Client: A leucine on the helix of AsCystatin, from Austrelaps superbus, lies in the middle of this site, beside an open strand edge. How does my 64-residue minibinder meet it?

Target: IPGGLSPRSVTDPDVQEAAEFAVQEYNALSANAYYYKQLRIVEAQSQVVTGAKYYLTMELMKTKCAKTTGKPKVYKEIQNCELPPKAQQEKLTCRFQVWSCPWLQKIELTKMSCN

Starting binder: DRIVVELTRKALKHLGLNPDGARFRVVYDKQGNAVVYARVKTGRRLRFVFKPDTTLVEMEPDPN

Modelled complex:
Amino acid sequence: IPGGLSPRSVTDPDVQEAAEFAVQEYNALSANAYYYKQLRIVEAQSQVVTGAKYYLTMELMKTKCAKTTGKPKVYKEIQNCELPPKAQQEKLTCRFQVWSCPWLQKIELTKMSCN
Amino acid sequence: DRIVVELTRKALKHLGLNPDGARFRVVYDKQGNAVVYARVKTGRRLRFVFKPDTTLVEMEPDPN
């Protein structure tokens, strides 16, 4: 079918970029007091639209970095955050849909579901 | 109720949508999660789900 879902390598640079955006958006939208960082991309698919739509299943983890009133952390800074001791670690599995249209200089998180 | 609407307003603004003049409807499920249906002035509809501790767990276009 036109615009069907195609499996993607989780190491693909376009997939990585979409995942980085999704992590930043999750943290921006969340009211959590602490940043959550990417542990891994479990699965990635893409769909041809105007631009590309990425379907990502990712595991995130709460970090020891508290959100402050200052400038929000970007992806690289979030990933440098330390994790809590193993007894306090809790994984969050999230499904994201990210629409990217580079020639319009647009990237949007269109859907998010975490459990 | 008022907290989840304020969180939804912040989320809409972050997404590039105008929360001014938006309509909100809040429904609670059996687990105490708040389901917020938002309709912005331009007509776009979104659905947000917050856990009782106010953690955002879902955001998606509302097809209704």
């Amino acid at each position: 079918i036109p615009g069907g879902l195609s499996p993607r390598s989780v190491t693909d640079p376009d997939v990585q970029e979409a995942a980085e955006f999704a992590v930043q958006e999750y943290n921006a939208l969340s009211a959590n007091a602490y940043y959550y960082k990417q542990l891994r991309i479990v699965e990635a698919q893409s769909q041809v639209v105007t631009g590309a739509k990425y379907y990502l299943t990712m595991e995130l983890m709460k970090t020891k970095c508290a959100k402050t009133t200052g400038k929000p952390k970007v992806y690289k800074e979030i990933q440098n955050c330390e994790l809590p001791p193993k007894a306090q670690q809790e994984k969050l599995t999230c499904r994201f849909q990210v629409w990217s249209c580079p020639w319009l200089q647009k990237i949007e998180l269109t859907k998010m579901s975490c459990n | 109720d008022r907290i989840v609407v304020e969180l939804t307003r912040k989320a809409l603004k972050h997404l590039g949508l105008n929360p001014d003049g938006a309509r909100f409807r809040v429904v609670y499920d059996k687990q105490g999660n708040a389901v917020v249906y938002a309709r912005v002035k331009t007509g776009r509809r979104l659905r947000f789900v917050f856990k009782p501790d106010t953690t955002l767990v879902e955001m998606e276009p509302d097809p209704n």

Consultant: Every structure and outcome here reflects a computed prediction, not a laboratory measurement. That leucine, target Leu29, touches binder His14, Leu15 and Leu56. Binder Val57 and Met59, in the fourth strand, pair backbones with target Cys114 and Met112.

Client: Each round alters the parent, the best binder so far. Could alanine 11 to phenylalanine with methionine 59 to phenylalanine boost binding?

Consultant: No, predicted binding falls. Both rings reach target Leu29, while binder Leu15 and Leu56 lose it, suggesting that added bulk displaces existing packing.

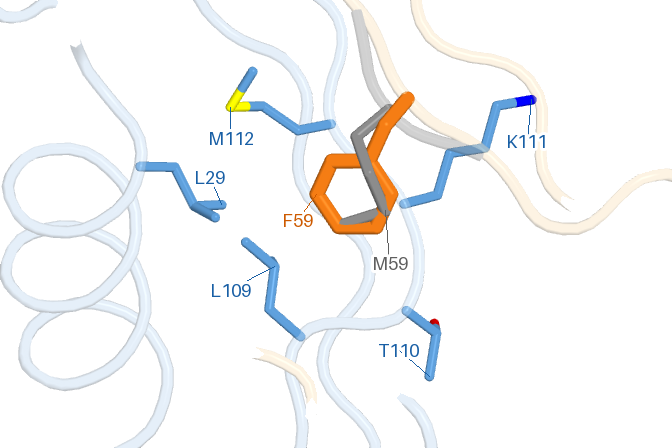
Methionine 59 to phenylalanine, old side chain gray and new orange, with target Leu29 and Leu109 through Met112 in blue. Dashes in these pictures mark polar contacts in a single prediction; a bond that most other predictions lack is treated as absent in the text.

Client: Leucine 56 to tryptophan with methionine 59 to phenylalanine: stronger or weaker?

Consultant: Far weaker, as modelled. The binder shifts, perhaps to accommodate the rings. It loses its backbone bonds to target Met112 and Cys114, and binder Glu60 loses its salt bridge to target Lys111.

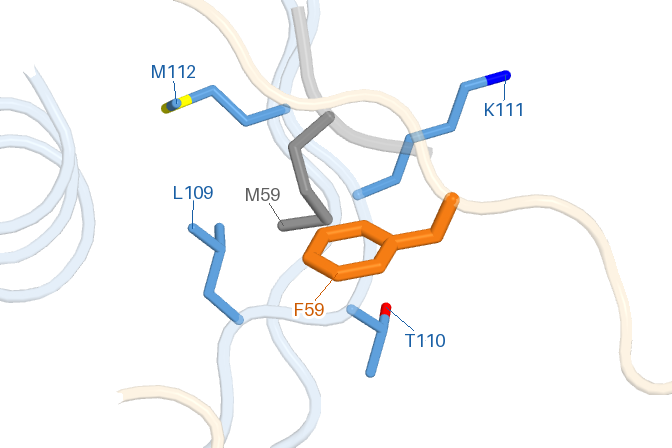
Methionine 59 to phenylalanine near target Leu109 through Met112, with the old binder overlaid on the new pose.

Client: What do leucine 56 to phenylalanine, glutamate 58 to lysine and methionine 59 to threonine do to affinity?

Consultant: They sharply reduce predicted affinity. The binder has no reliable placement, so contacts cannot explain the loss.

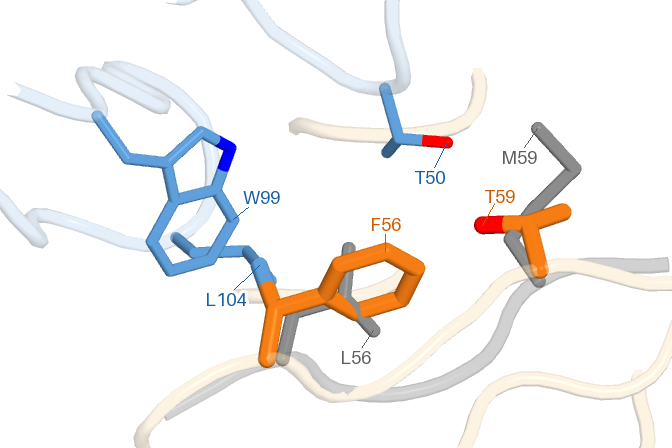
Leucine 56 to phenylalanine and methionine 59 to threonine with target Thr50, Trp99 and Leu104, the old binder overlaid on the new pose.

Client: Describe the effect of threonine 54 to valine with glutamate 60 to glutamine.

Consultant: Predicted affinity holds steady, and the parent stays. Neutral glutamine still rests against target Lys111 without the salt bridge, so that charge pair seems dispensable.

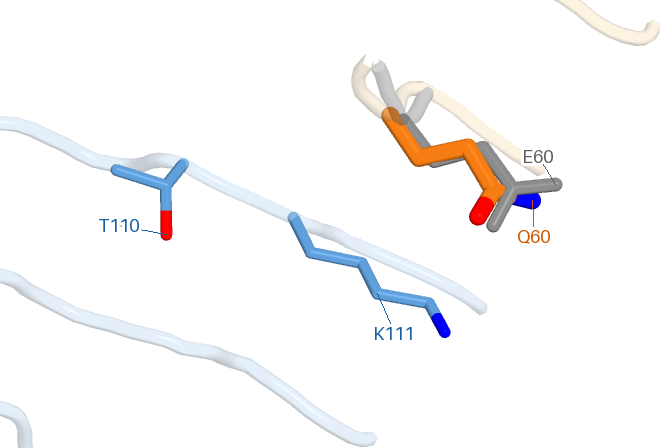
Glutamate 60 to glutamine beside target Thr110 and Lys111.

Client: Could isoleucine 3 to valine, valine 40 to threonine and leucine 56 to isoleucine help?

Consultant: No, expected binding stays level, so none is kept. Binder positions 3 and 40 make no lasting contact. Binder Ile56, similar in size to leucine, retains target Leu29 and Met112 and adds Ser30.

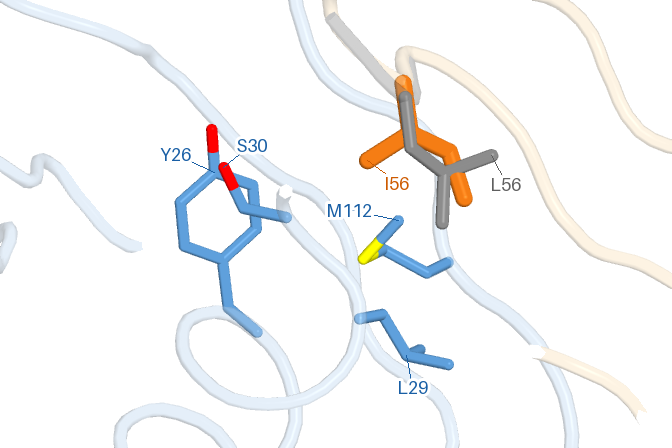
Leucine 56 to isoleucine among target Tyr26, Leu29, Ser30 and Met112.

Client: Threonine 54 to isoleucine: stronger or weaker?

Consultant: Weaker, in the prediction. Either residue only grazes target Ala31. Binder Met59 loses target Lys111, but the local contacts offer no clear explanation.

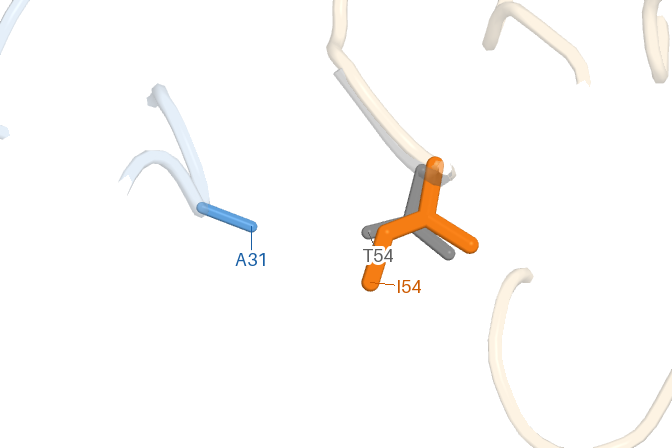
Threonine 54 to isoleucine near target Ala31.

Client: What do leucine 7 to isoleucine, valine 57 to histidine and glutamate 58 to serine do?

Consultant: They raise predicted affinity, and all enter the parent. Histidine keeps the strand pairing and adds a hydrogen bond to the backbone of target Cys114. Binder Ile7 and Ser58 retain target Ala31 and Ser113. Binder Leu56 gains target Ser30, and binder Met59 trades packing against target Lys111 for Met112. No single substitution can take the credit.

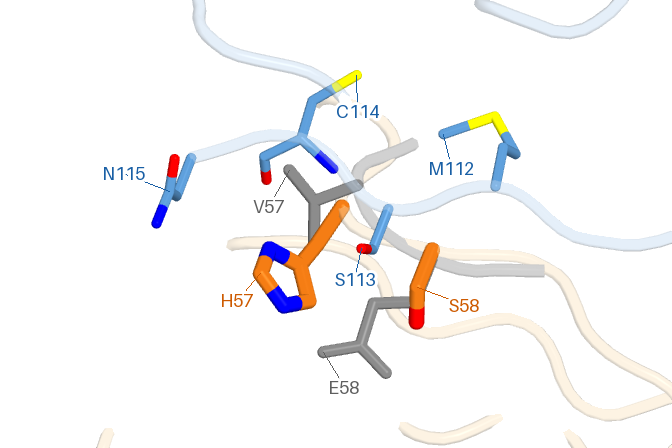
Valine 57 to histidine and glutamate 58 to serine along target Met112 through Asn115.

Client: Describe the effect of isoleucine 7 to leucine with arginine 39 to glutamate.

Consultant: Predicted affinity falls slightly. Binder Leu7 still meets target Ala31, and binder Glu39 lies outside the interface. Binder Leu56 loses target Ser30, which may account for the dip.

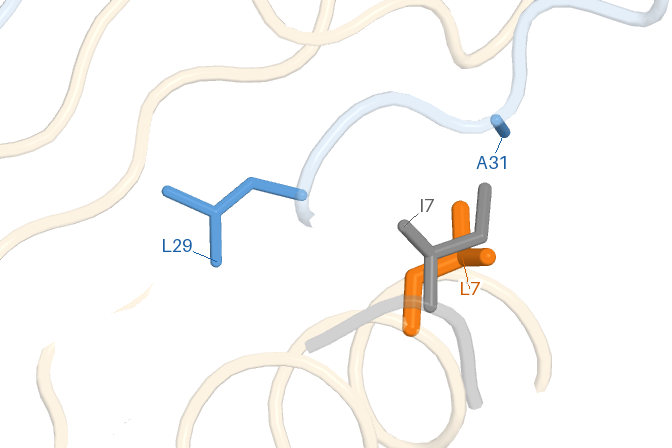
Isoleucine 7 to leucine near target Leu29 and Ala31.

Client: Could alanine 11 to isoleucine, lysine 51 to leucine and histidine 57 to methionine boost binding?

Consultant: No, computed binding weakens. The extra hydrogen bond to target Cys114 disappears, as does lysine's faint contact there. Binder Ile11 presses on target Leu29 while binder Leu56 loses target Ser30, possibly through crowding.

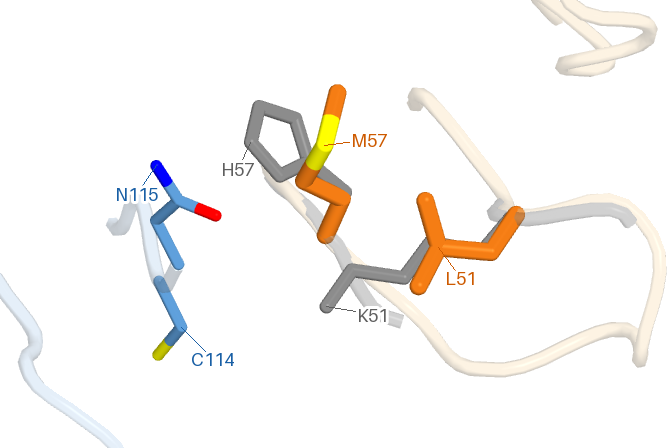
Histidine 57 to methionine and lysine 51 to leucine near target Cys114 and Asn115.

Client: Lysine 51 to tyrosine with methionine 59 to tryptophan: stronger or weaker?

Consultant: Much weaker by prediction, with no trustworthy binding arrangement. Rigid tryptophan may not fit where flexible methionine lies against target Leu109 and Met112, though tyrosine could also contribute.

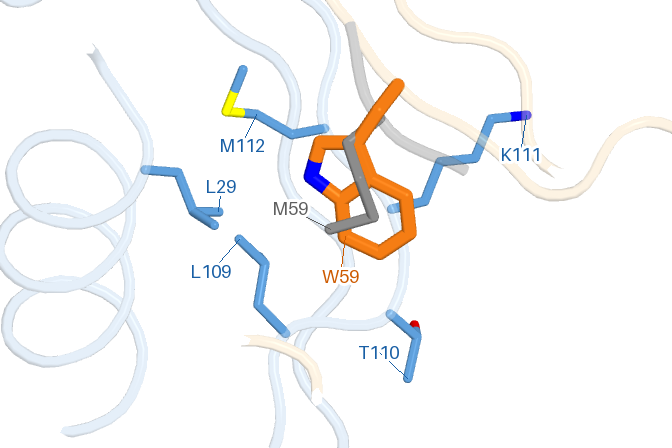
Methionine 59 to tryptophan with target Leu29 and Leu109 through Met112.

Client: What do histidine 57 to tyrosine and proline 61 to valine do?

Consultant: They leave predicted affinity about equal, and the parent stands. Valine packs against target Thr110 and pairs with its backbone. However, histidine's extra bond goes and binder Ile7 loses target Ala31, so gains and losses may cancel.

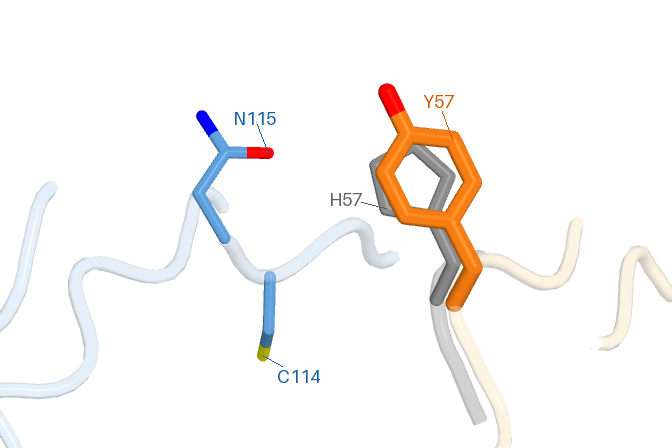
Histidine 57 to tyrosine beside target Cys114 and Asn115.

Client: Describe the effect of threonine 54 to glycine with serine 58 to glutamate.

Consultant: Predicted affinity rises, making this the parent. Binder Gly54 forms backbone hydrogen bonds with target Ala31 and Asn32. Binder Thr55 also bonds to that asparagine, and the backbone of binder Leu56 to target Tyr26 and Ser30. Glycine, lacking a side chain, plausibly lets the loop bend against the end of the target helix. Glutamate touches target Ser113 as serine does, though its contribution is not separated.

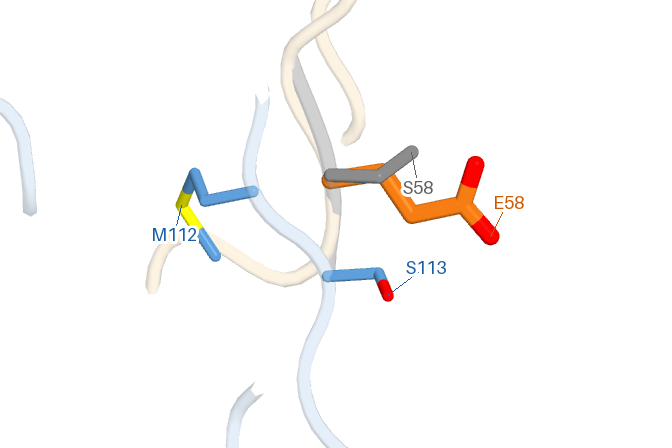
Serine 58 to glutamate beside target Met112 and Ser113.

Client: Could alanine 11 to methionine boost binding?

Consultant: No, predicted binding drops steeply. Methionine reaches target Leu29, but binder Ile7 loses target Ala31 and binder Gly54 loses its backbone bonds. The longer side chain probably props the surfaces apart.

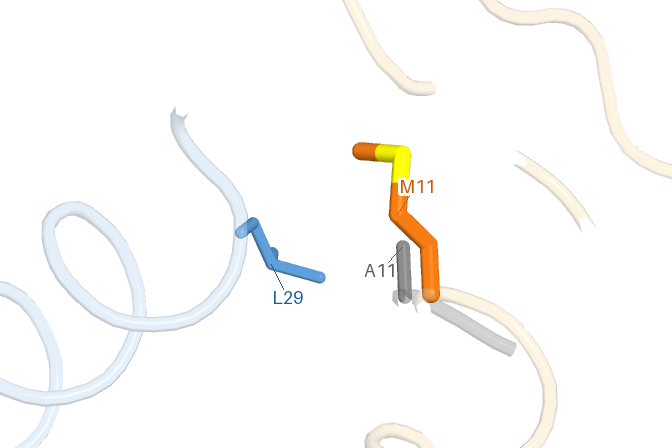
Alanine 11 to methionine beside target Leu29.

Client: Glycine 21 to asparagine with histidine 57 to valine: stronger or weaker?

Consultant: Slightly stronger, as modelled, and both join the parent. Asparagine makes no stable contact, and valine keeps only the strand pairing with target Cys114. Binder Met59 gains target Leu29 but loses Thr110 and Lys111. These contacts leave the gain unexplained.

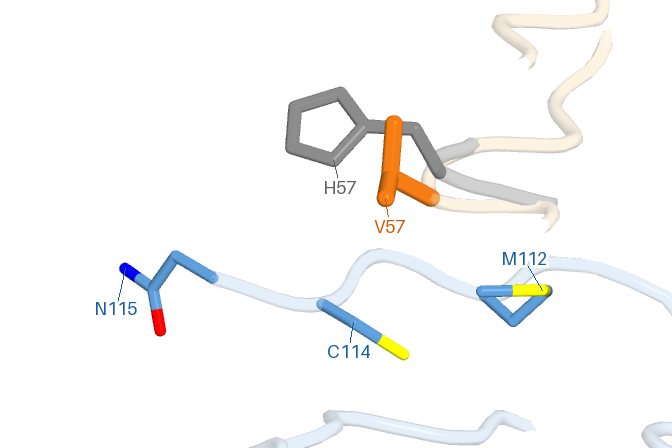
Histidine 57 to valine near target Met112, Cys114 and Asn115.

Client: What do aspartate 1 to asparagine, valine 27 to threonine and glycine 54 to threonine do?

Consultant: They reduce expected affinity. Binder residues 54 to 56 lose their hydrogen bonds to the target, although some strand packing returns. Positions 1 and 27 lie off the interface, so losing glycine is the likeliest cause.

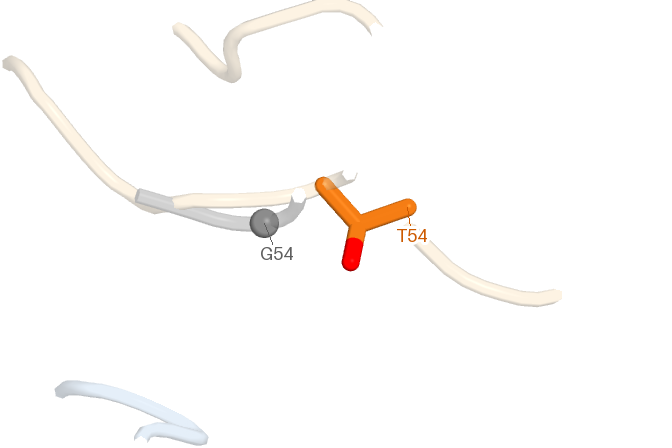
Glycine 54 to threonine, the old binder overlaid on the new pose, with no target residue near enough to draw.

Client: Describe the effect of asparagine 21 to glycine, threonine 42 to serine and glycine 54 to threonine.

Consultant: Predicted affinity falls greatly. The same loop bonds vanish, again implicating binder Thr54. Neither of the other positions holds a target contact, so why this fall is larger is unclear.

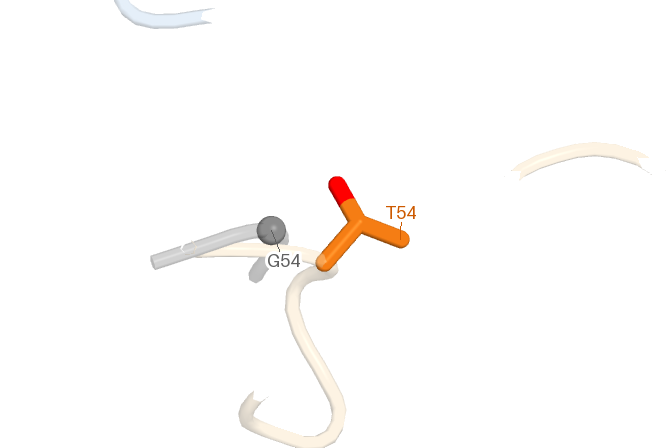
Glycine 54 to threonine, the old binder overlaid on the new pose, with no target residue in drawing range.

Client: Could proline 61 to isoleucine boost binding?

Consultant: Yes, predicted binding improves slightly, and the substitution is kept. Isoleucine lies against target Glu108 and Thr110 and pairs with the latter's backbone. Unlike proline, it has an amide hydrogen to donate, which probably helps extend the strand pairing.

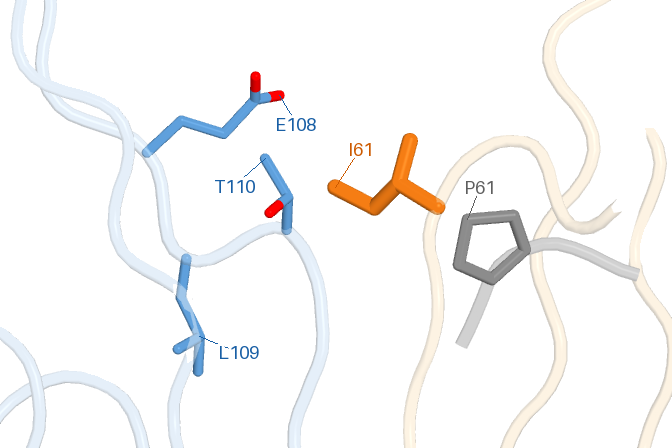
Proline 61 to isoleucine beside target Glu108, Leu109 and Thr110.

Client: Which design is best overall?

Consultant: This last parent, whose modelled interface is confident and whose predicted binding is far better than at the start. It carries leucine 7 to isoleucine, glycine 21 to asparagine, threonine 54 to glycine and proline 61 to isoleucine.

Final binder: DRIVVEITRKALKHLGLNPDNARFRVVYDKQGNAVVYARVKTGRRLRFVFKPDGTLVEMEIDPN

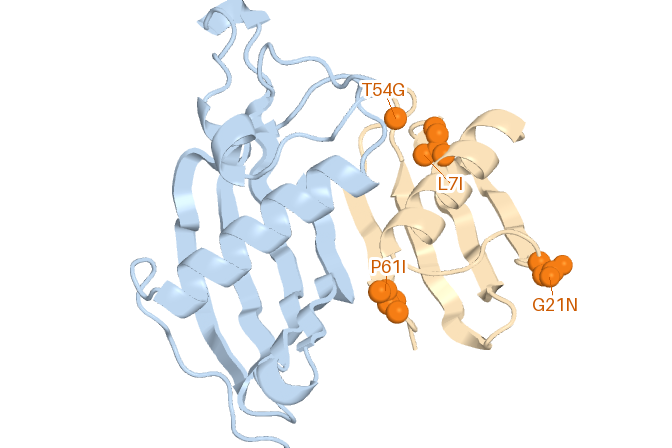
The final complex, target pale blue and binder pale orange, with side chains that differ from the start as orange spheres.

Client: What does this target want from a binder?

Consultant: The predictions favor close backbone contact supported by moderately sized side chains. At the target helix, binder His14 hydrogen-bonds to target Glu25, binder Leu15 and Leu56 cover target Leu29, and binder Ile7 meets target Ala31. Glycine at binder position 54 appears to let the loop bond around target Ala31 and Asn32.

Along the strand edge, binder Val57, Met59 and Ile61 pair with target Cys114, Met112 and Thr110. Flexible methionine is favored at 59, and isoleucine modestly over proline at 61, while binder positions 57, 58 and 60 seem more tolerant. Binder Arg44 forms a salt bridge with target Glu108, though no round tests it.

The predictions argue against enlarging binder Ala11 or putting a branched side chain at 54. Aromatic rings at binder positions 56 and 59 also fare poorly, although always alongside other substitutions. Extra contact with target Leu29 does not appear worth disturbing the surrounding packing and backbone bonds.